Interviewer: The target is the toxin component of a Fic family toxin-antitoxin system: MNLEIDLSWLLMTAEQYTPGDPTVTDYGSLLAAITRHQARIFDIAVYPEPQDRAAALMQQLIRVPALERSNELYATAVAYAYLVAGGCNVATTAREVRSLARAIREGKIAVDGIAERLGTWIVDEAEGEGVAGEDGPEESDGEGD

The starting design is a 90-residue minibinder: SYIDYLLSDDDPDATDEDQAVKVFLITALLVKIIAKAAAAGNKKLDKEAMAAYKELRAYWKAGNTSVKDLSPSLKKKIRNVYNMYIKDFQ

Here is the predicted structure of the unmutated complex.
Amino acid sequence: MNLEIDLSWLLMTAEQYTPGDPTVTDYGSLLAAITRHQARIFDIAVYPEPQDRAAALMQQLIRVPALERSNELYATAVAYAYLVAGGCNVATTAREVRSLARAIREGKIAVDGIAERLGTWIVDEAEGEGVAGEDGPEESDGEGD
Amino acid sequence: SYIDYLLSDDDPDATDEDQAVKVFLITALLVKIIAKAAAAGNKKLDKEAMAAYKELRAYWKAGNTSVKDLSPSLKKKIRNVYNMYIKDFQ
Repeated sequence: MNLEIDLSWLLMTAEQYTPGDPTVTDYGSLLAAITRHQARIFDIAVYPEPQDRAAALMQQLIRVPALERSNELYATAVAYAYLVAGGCNVATTAREVRSLARAIREGKIAVDGIAERLGTWIVDEAEGEGVAGEDGPEESDGEGD
Repeated sequence: SYIDYLLSDDDPDATDEDQAVKVFLITALLVKIIAKAAAAGNKKLDKEAMAAYKELRAYWKAGNTSVKDLSPSLKKKIRNVYNMYIKDFQ
């Protein structure tokens, strides 16, 4: 699914996930994230897969902070929520999140690498819920059809 | 279990940042459970998950950002919601 988000979605995500309701200090960064994740060149999506678009959002919001504080957590929440809204099941750990956010902040990982890391957070229904053993997959199609 | 990992605050190697990320991951899990419960018409789970979410949200809106700050009562509520979710959607 090719979910495209807007400013209202980004503001609701901040309100929903960011502790203390930090104020927006750079709306330009929010608008840049919106434009970037849906970028097309000659009608070809620059970020074709859900994890590619989530990476583009996350990288923008870490490299150019939009909030007065909690920007790494916010960028993570945006990437996570983007994947979930697009139908993915997501599971990860605090250490993986911190490691990825740090690599982005320090400029040690490019957007393709970020997308690969986010791709490792995408799990099937049974594994993502911490359930061992066999079960039926979730009804929804989380793949990009 | 994933919920046991998320609710733990006894990892000696965990940073304050790790504790804050855990609160976010718990929040995201509750939002997902609410959405799945609503889509399935599971009113009991929807109500219980929403109550846990609202209590957790009050915590971090007040500036508490660490799993260490969550009361034992709230942790138990979150765990019960997760267990209901696993049971109902297994």

How does it sit?

Designer: The binder's second helix lays V21, F24, L25 and A28 across a largely nonpolar surface that includes target Y17, L73, Y80 and A94. Around this, binder D18, K36 and R57 form salt bridges with target R98, E125 and E15, respectively. These structures and binding effects are model predictions, so experiments might disagree.

Interviewer: What do D11K, V21A, K32H and K36I do together?

Designer: They are expected to reduce affinity, so the start remains the parent, the design we build on. Alanine at 21 no longer reaches target V97, and isoleucine at 36 cannot pair with target E125. Those losses may outweigh the histidine's new contact with target V84.

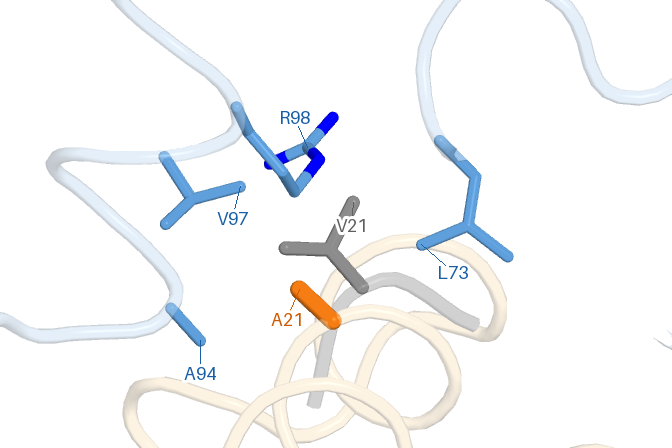
V21A is shown with the old side chain gray, the new one orange, and target L73, A94, V97 and R98 blue. Here and below, any dashes link polar atoms that lie close in one sampled model; only those that persist from model to model count as bonds in the text.

Interviewer: And Y2F alone?

Designer: Affinity is expected to fall. The tyrosine hydrogen-bonds to the backbone of target T92, whereas phenylalanine rests against target G130 instead. That suggests the hydroxyl is useful, and tyrosine stays.

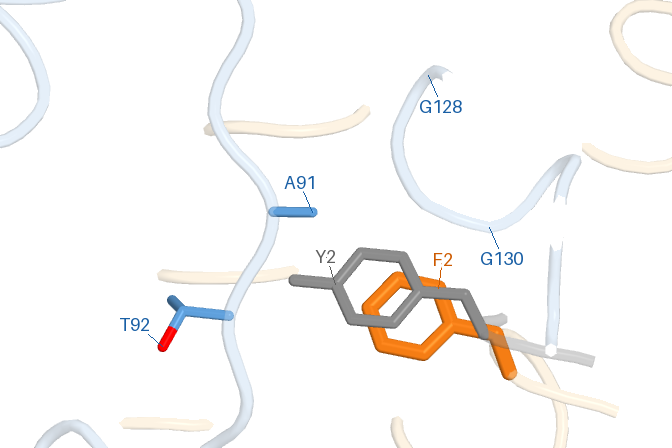
Y2F appears with target A91, T92 and G130.

Interviewer: What about F24M?

Designer: This replacement is expected to enhance affinity and enters the parent. Methionine keeps the ring's contacts with target Y17, L73, T76 and A77, giving up Y80. A flexible chain may fit this nonpolar patch more comfortably, though the contacts alone don't explain the gain.

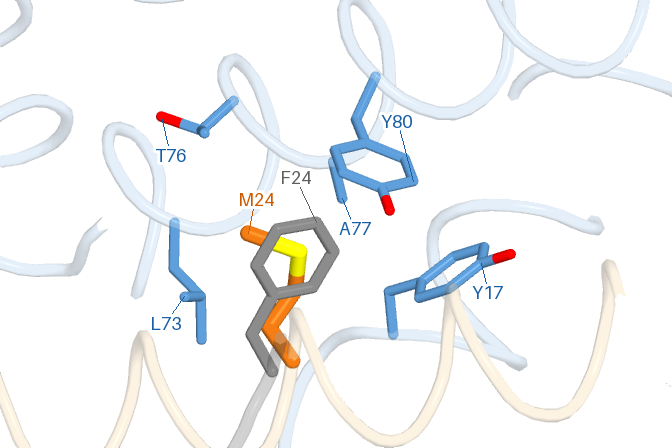
F24M is drawn among target Y17, L73, T76, A77 and Y80.

Interviewer: How do A14E, A20E, S66L and F89L fare?

Designer: Predicted affinity rises, and all four carry forward. Binder E20 reaches target L73, which alanine only grazed, and binder T15, E17 and V21 pick up contacts with target R98. The other new side chains touch little or nothing, but the credit cannot be assigned to any single replacement.

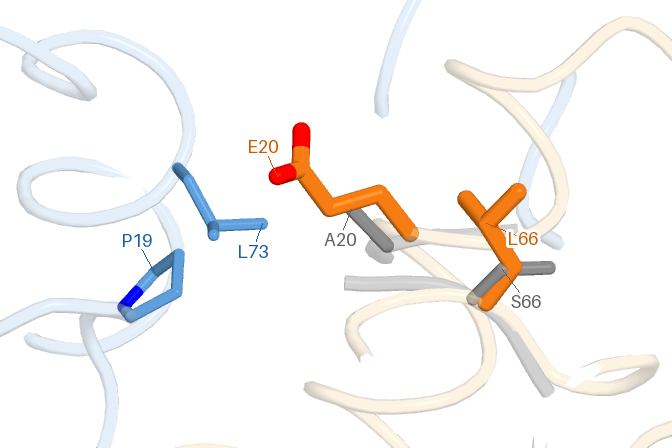
A20E and S66L appear with target P19 and L73.

Interviewer: Suppose we add S1N, Y5Q, Y82R and L89K.

Designer: Expected affinity is about the same, so the parent stands. The lysine forms salt bridges with target E125 and E129, while glutamine at 5 loses the tyrosine's hold on target T93 and A94. Gains and losses may cancel.

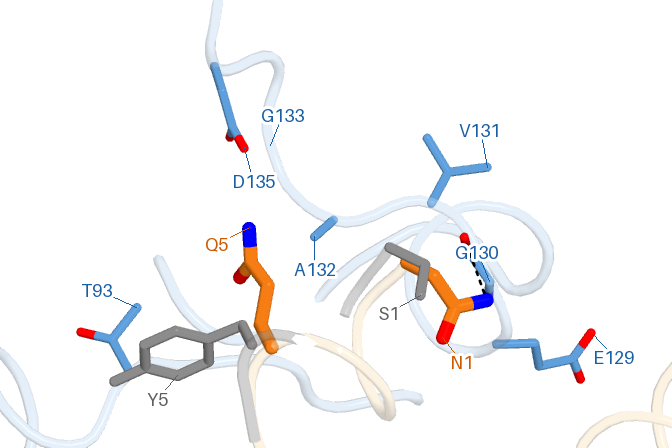
Y5Q and S1N are shown with target T93, E129 and G130.

Interviewer: What happens with D18E?

Designer: Little change in affinity is predicted, and aspartate stays. The longer acid still lies against target A94 but switches its salt bridge from target R98 to R95, apparently an even trade.

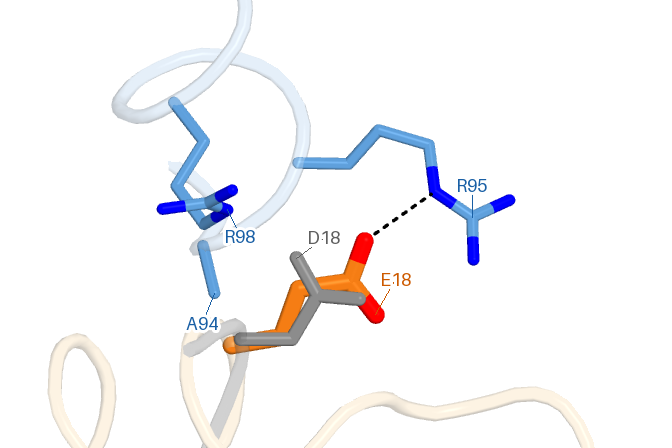
D18E appears with target A94, R95 and R98.

Interviewer: And R57M?

Designer: It is expected to leave affinity roughly level and isn't kept. The salt bridge to target E15 goes, but methionine settles against target Q16, to which binder Y53 and W60 now hydrogen-bond. Those contacts may compensate.

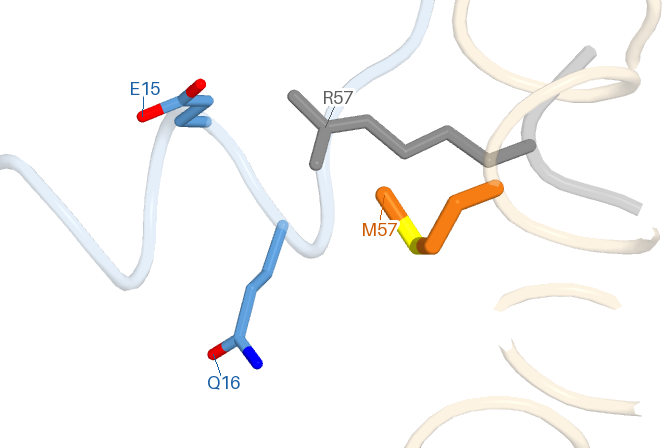
R57M is drawn with target E15 and Q16.

Interviewer: What does A28Q do?

Designer: It is expected to enhance affinity, and this design becomes the parent. Glutamine retains alanine's contacts with target Y17 and Y80, reaches target A81, and hydrogen-bonds to the backbone of target A77. It probably suits the site by filling space while its amide finds a polar partner.

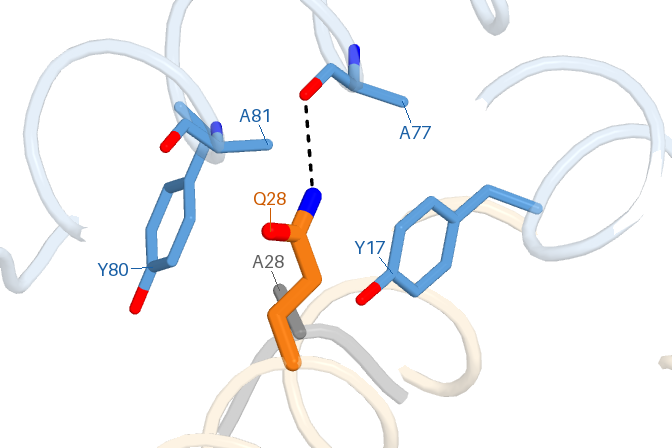
A28Q sits among target Y17, A77, Y80 and A81.

Interviewer: How about Y2R?

Designer: Predicted affinity hardly moves, so tyrosine remains. Arginine gives up the hydrogen bond to target T92, but bonds to target Y80 and the V90 backbone and pairs with target E129. Unlike phenylalanine, it offers substitute polar contacts, which may be why it breaks even.

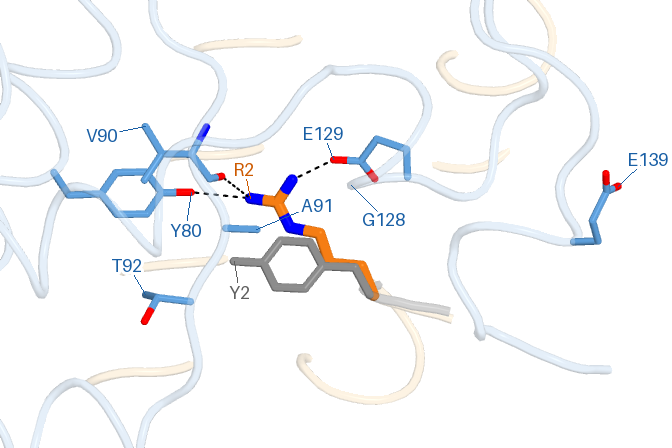
Y2R is shown with target Y80, V90, T92 and E129.

Interviewer: What comes of Y2F, M24F, Q28V and I86K?

Designer: A large reduction in affinity is expected, and the design is dropped. The binder shifts, the hydrogen bonds to the backbone of target T92 and A77 disappear, and position 86 lets go of target E129. Several replacements probably share the cost.

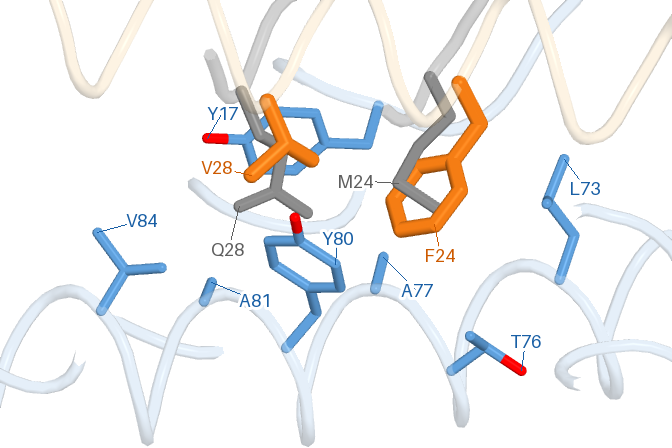
M24F and Q28V appear with target Y17, L73, A77 and Y80.

Interviewer: And E20K, V21A, L25A and Y85L?

Designer: They are expected to reduce affinity sharply, and none is kept. No reliable bound arrangement emerges, so I can only reason from the parent. There, binder V21 and L25 cover target A94, V97, Y80 and T92, and binder Y85 hydrogen-bonds to target E125. Alanines would shrink that nonpolar cover, and leucine lacks the hydroxyl.

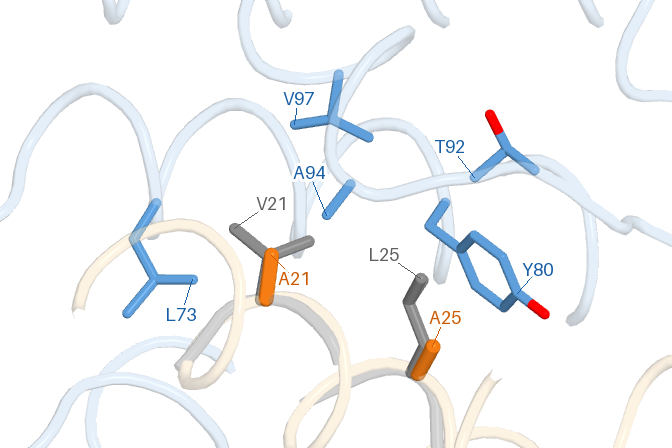
V21A and L25A are overlaid on the parent's pose, with target Y80, T92, A94 and V97.

Interviewer: What about Y82I?

Designer: The modelled effect on affinity is neutral, leaving the parent in place. A hydrogen bond to the backbone of target E129 is lost, while binder K32 gains one to target N89. The tyrosine's bond seems dispensable.

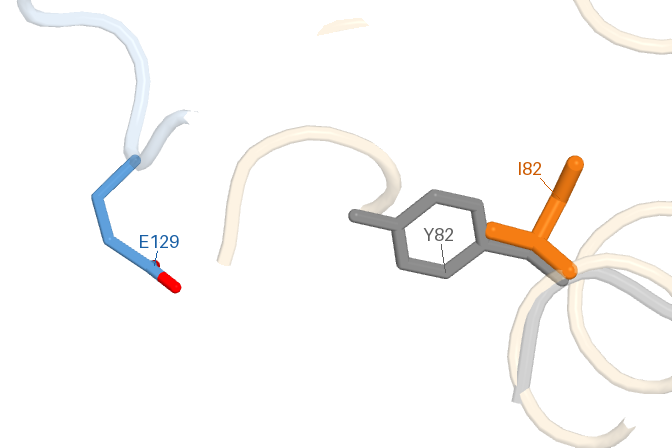
Y82I is drawn with target E129.

Interviewer: How does V31P turn out?

Designer: Lower affinity is expected, so valine stays. Either residue only brushes target Y17, but proline lacks the backbone hydrogen that helices rely on and may distort the binder's second helix. Consistent with that, binder M24 loses target Y17, and binder Y53 and R57 lose their hydrogen bonds to target Q16.

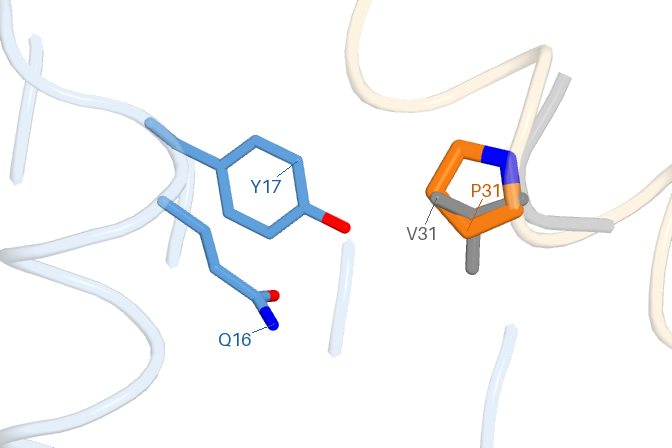
V31P appears with target Q16 and Y17.

Interviewer: Take Y2I, D18Q, E20H and R57M together.

Designer: Predicted affinity drops steeply, and the parent is retained. The binder cannot be placed with any certainty. These side chains would forfeit the parent's hydrogen bond to target T92 and its salt bridges to target R98 and E15. R57M alone is tolerated in an earlier parent, so the damage may come from the others or from accumulated losses.

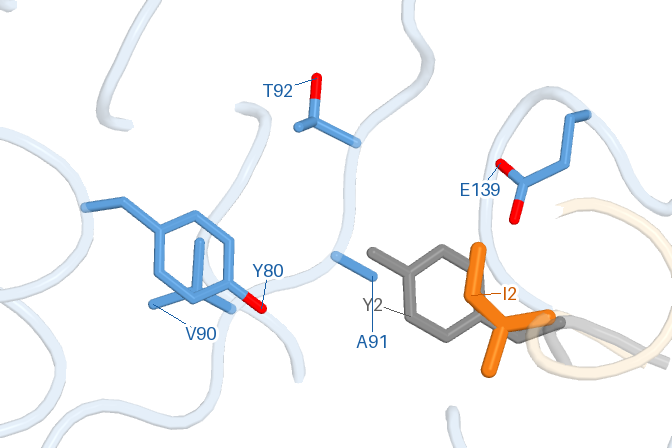
Y2I is overlaid on the parent's pose, with target Y80, V90, A91 and T92.

Interviewer: What does Q28V do by itself?

Designer: It is expected to reduce affinity, so glutamine stays. Valine keeps the nonpolar contacts and adds target V84, but its side chain cannot hydrogen-bond to target A77, and the binder shifts. Extra nonpolar contact seems a poor substitute for that bond.

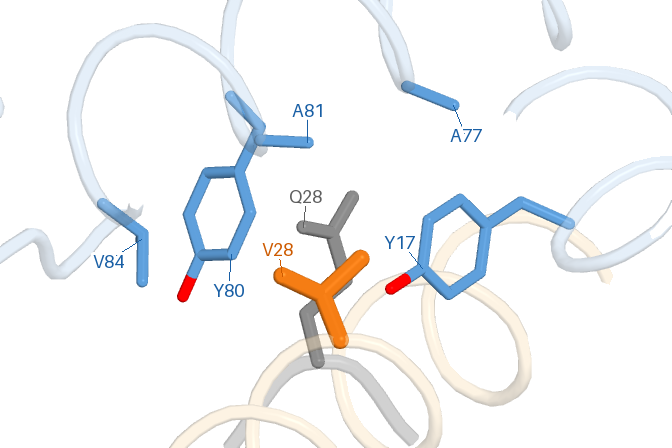
Q28V is shown among target Y17, A77, Y80, A81 and V84.

Interviewer: And L89P?

Designer: Affinity is expected to hold steady, and the parent is unchanged. Target E125 loses its contacts with this position and with binder K36 and Y85, which suggests that edge contributes little. So near the chain's end, proline also has little helix to disrupt.

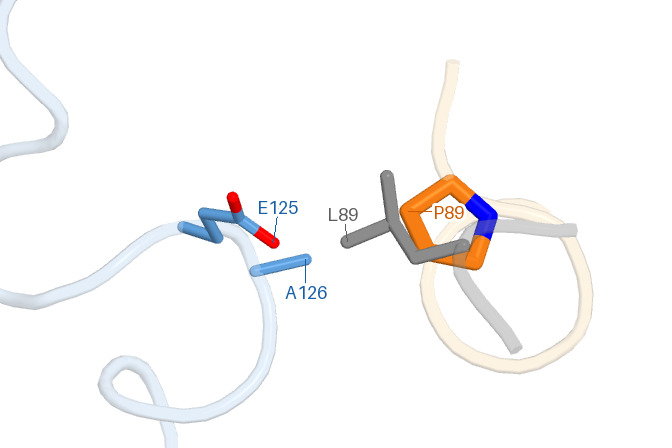
L89P appears with target E125 and A126.

Interviewer: What follows from Y5A, L25F, Y53L and R57K?

Designer: The prediction is reduced affinity, and the design is set aside. Phenylalanine extends to target T93 and V97, and lysine preserves the salt bridge to target E15. However, the binder moves, and its positions 2, 5 and 53 lose hydrogen bonds to target T92, A94 and Q16, which may cost more than the ring adds.

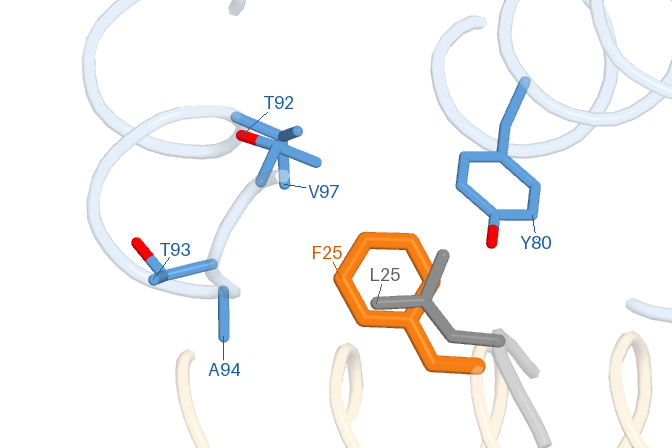
L25F is drawn with target Y80, T92, T93 and V97.

Interviewer: How about D18E, M24F, Q28A and R57M?

Designer: Together they are expected to reduce affinity, so none carries forward. Alanine loses the bond to target A77, and methionine at 57 loses the salt bridge to target E15. D18E and R57M are each neutral in an earlier parent, so undoing the favorable replacements at 24 and 28 is the likelier cause.

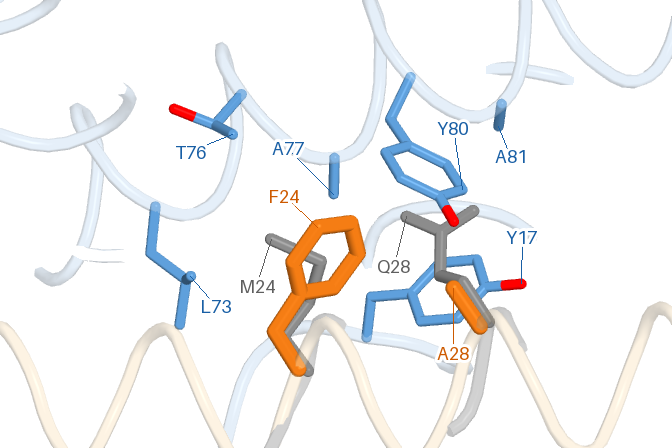
M24F and Q28A appear with target Y17, L73, A77, Y80 and A81.

Interviewer: Which design comes out best overall?

Designer: The one carrying A14E, A20E, F24M, A28Q, S66L and F89L. It is expected to enhance affinity greatly over the start, and its interface is predicted with confidence.

Its sequence is: SYIDYLLSDDDPDETDEDQEVKVMLITQLLVKIIAKAAAAGNKKLDKEAMAAYKELRAYWKAGNTLVKDLSPSLKKKIRNVYNMYIKDLQ

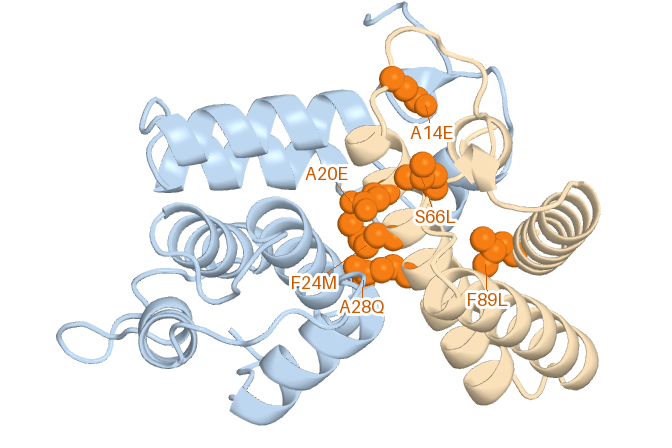
The whole final complex shows the target in pale blue and the binder in pale orange, with side chains that differ from the start as orange spheres.

Interviewer: So what does this target want from a binder?

Designer: The predictions favor an unbroken second helix lying along the target's nonpolar surface. The clearest preferences are flexible, nonpolar methionine at binder position 24, against target Y17 and L73, and glutamine at 28, long enough to hydrogen-bond to the backbone of target A77. Medium-sized nonpolar residues at binder 21 and 25 also look useful, though that evidence comes from combined replacements.

Around that core, they favor a hydrogen-bond donor such as tyrosine or arginine at binder position 2 and, less certainly, tyrosine at 5 and an acid at 18 facing target R95 or R98. Binder positions 57, 82 and 89 each tolerate losing a contact. The predictions argue against proline within the central helix, trimming its nonpolar side chains, and removing several polar anchors at once.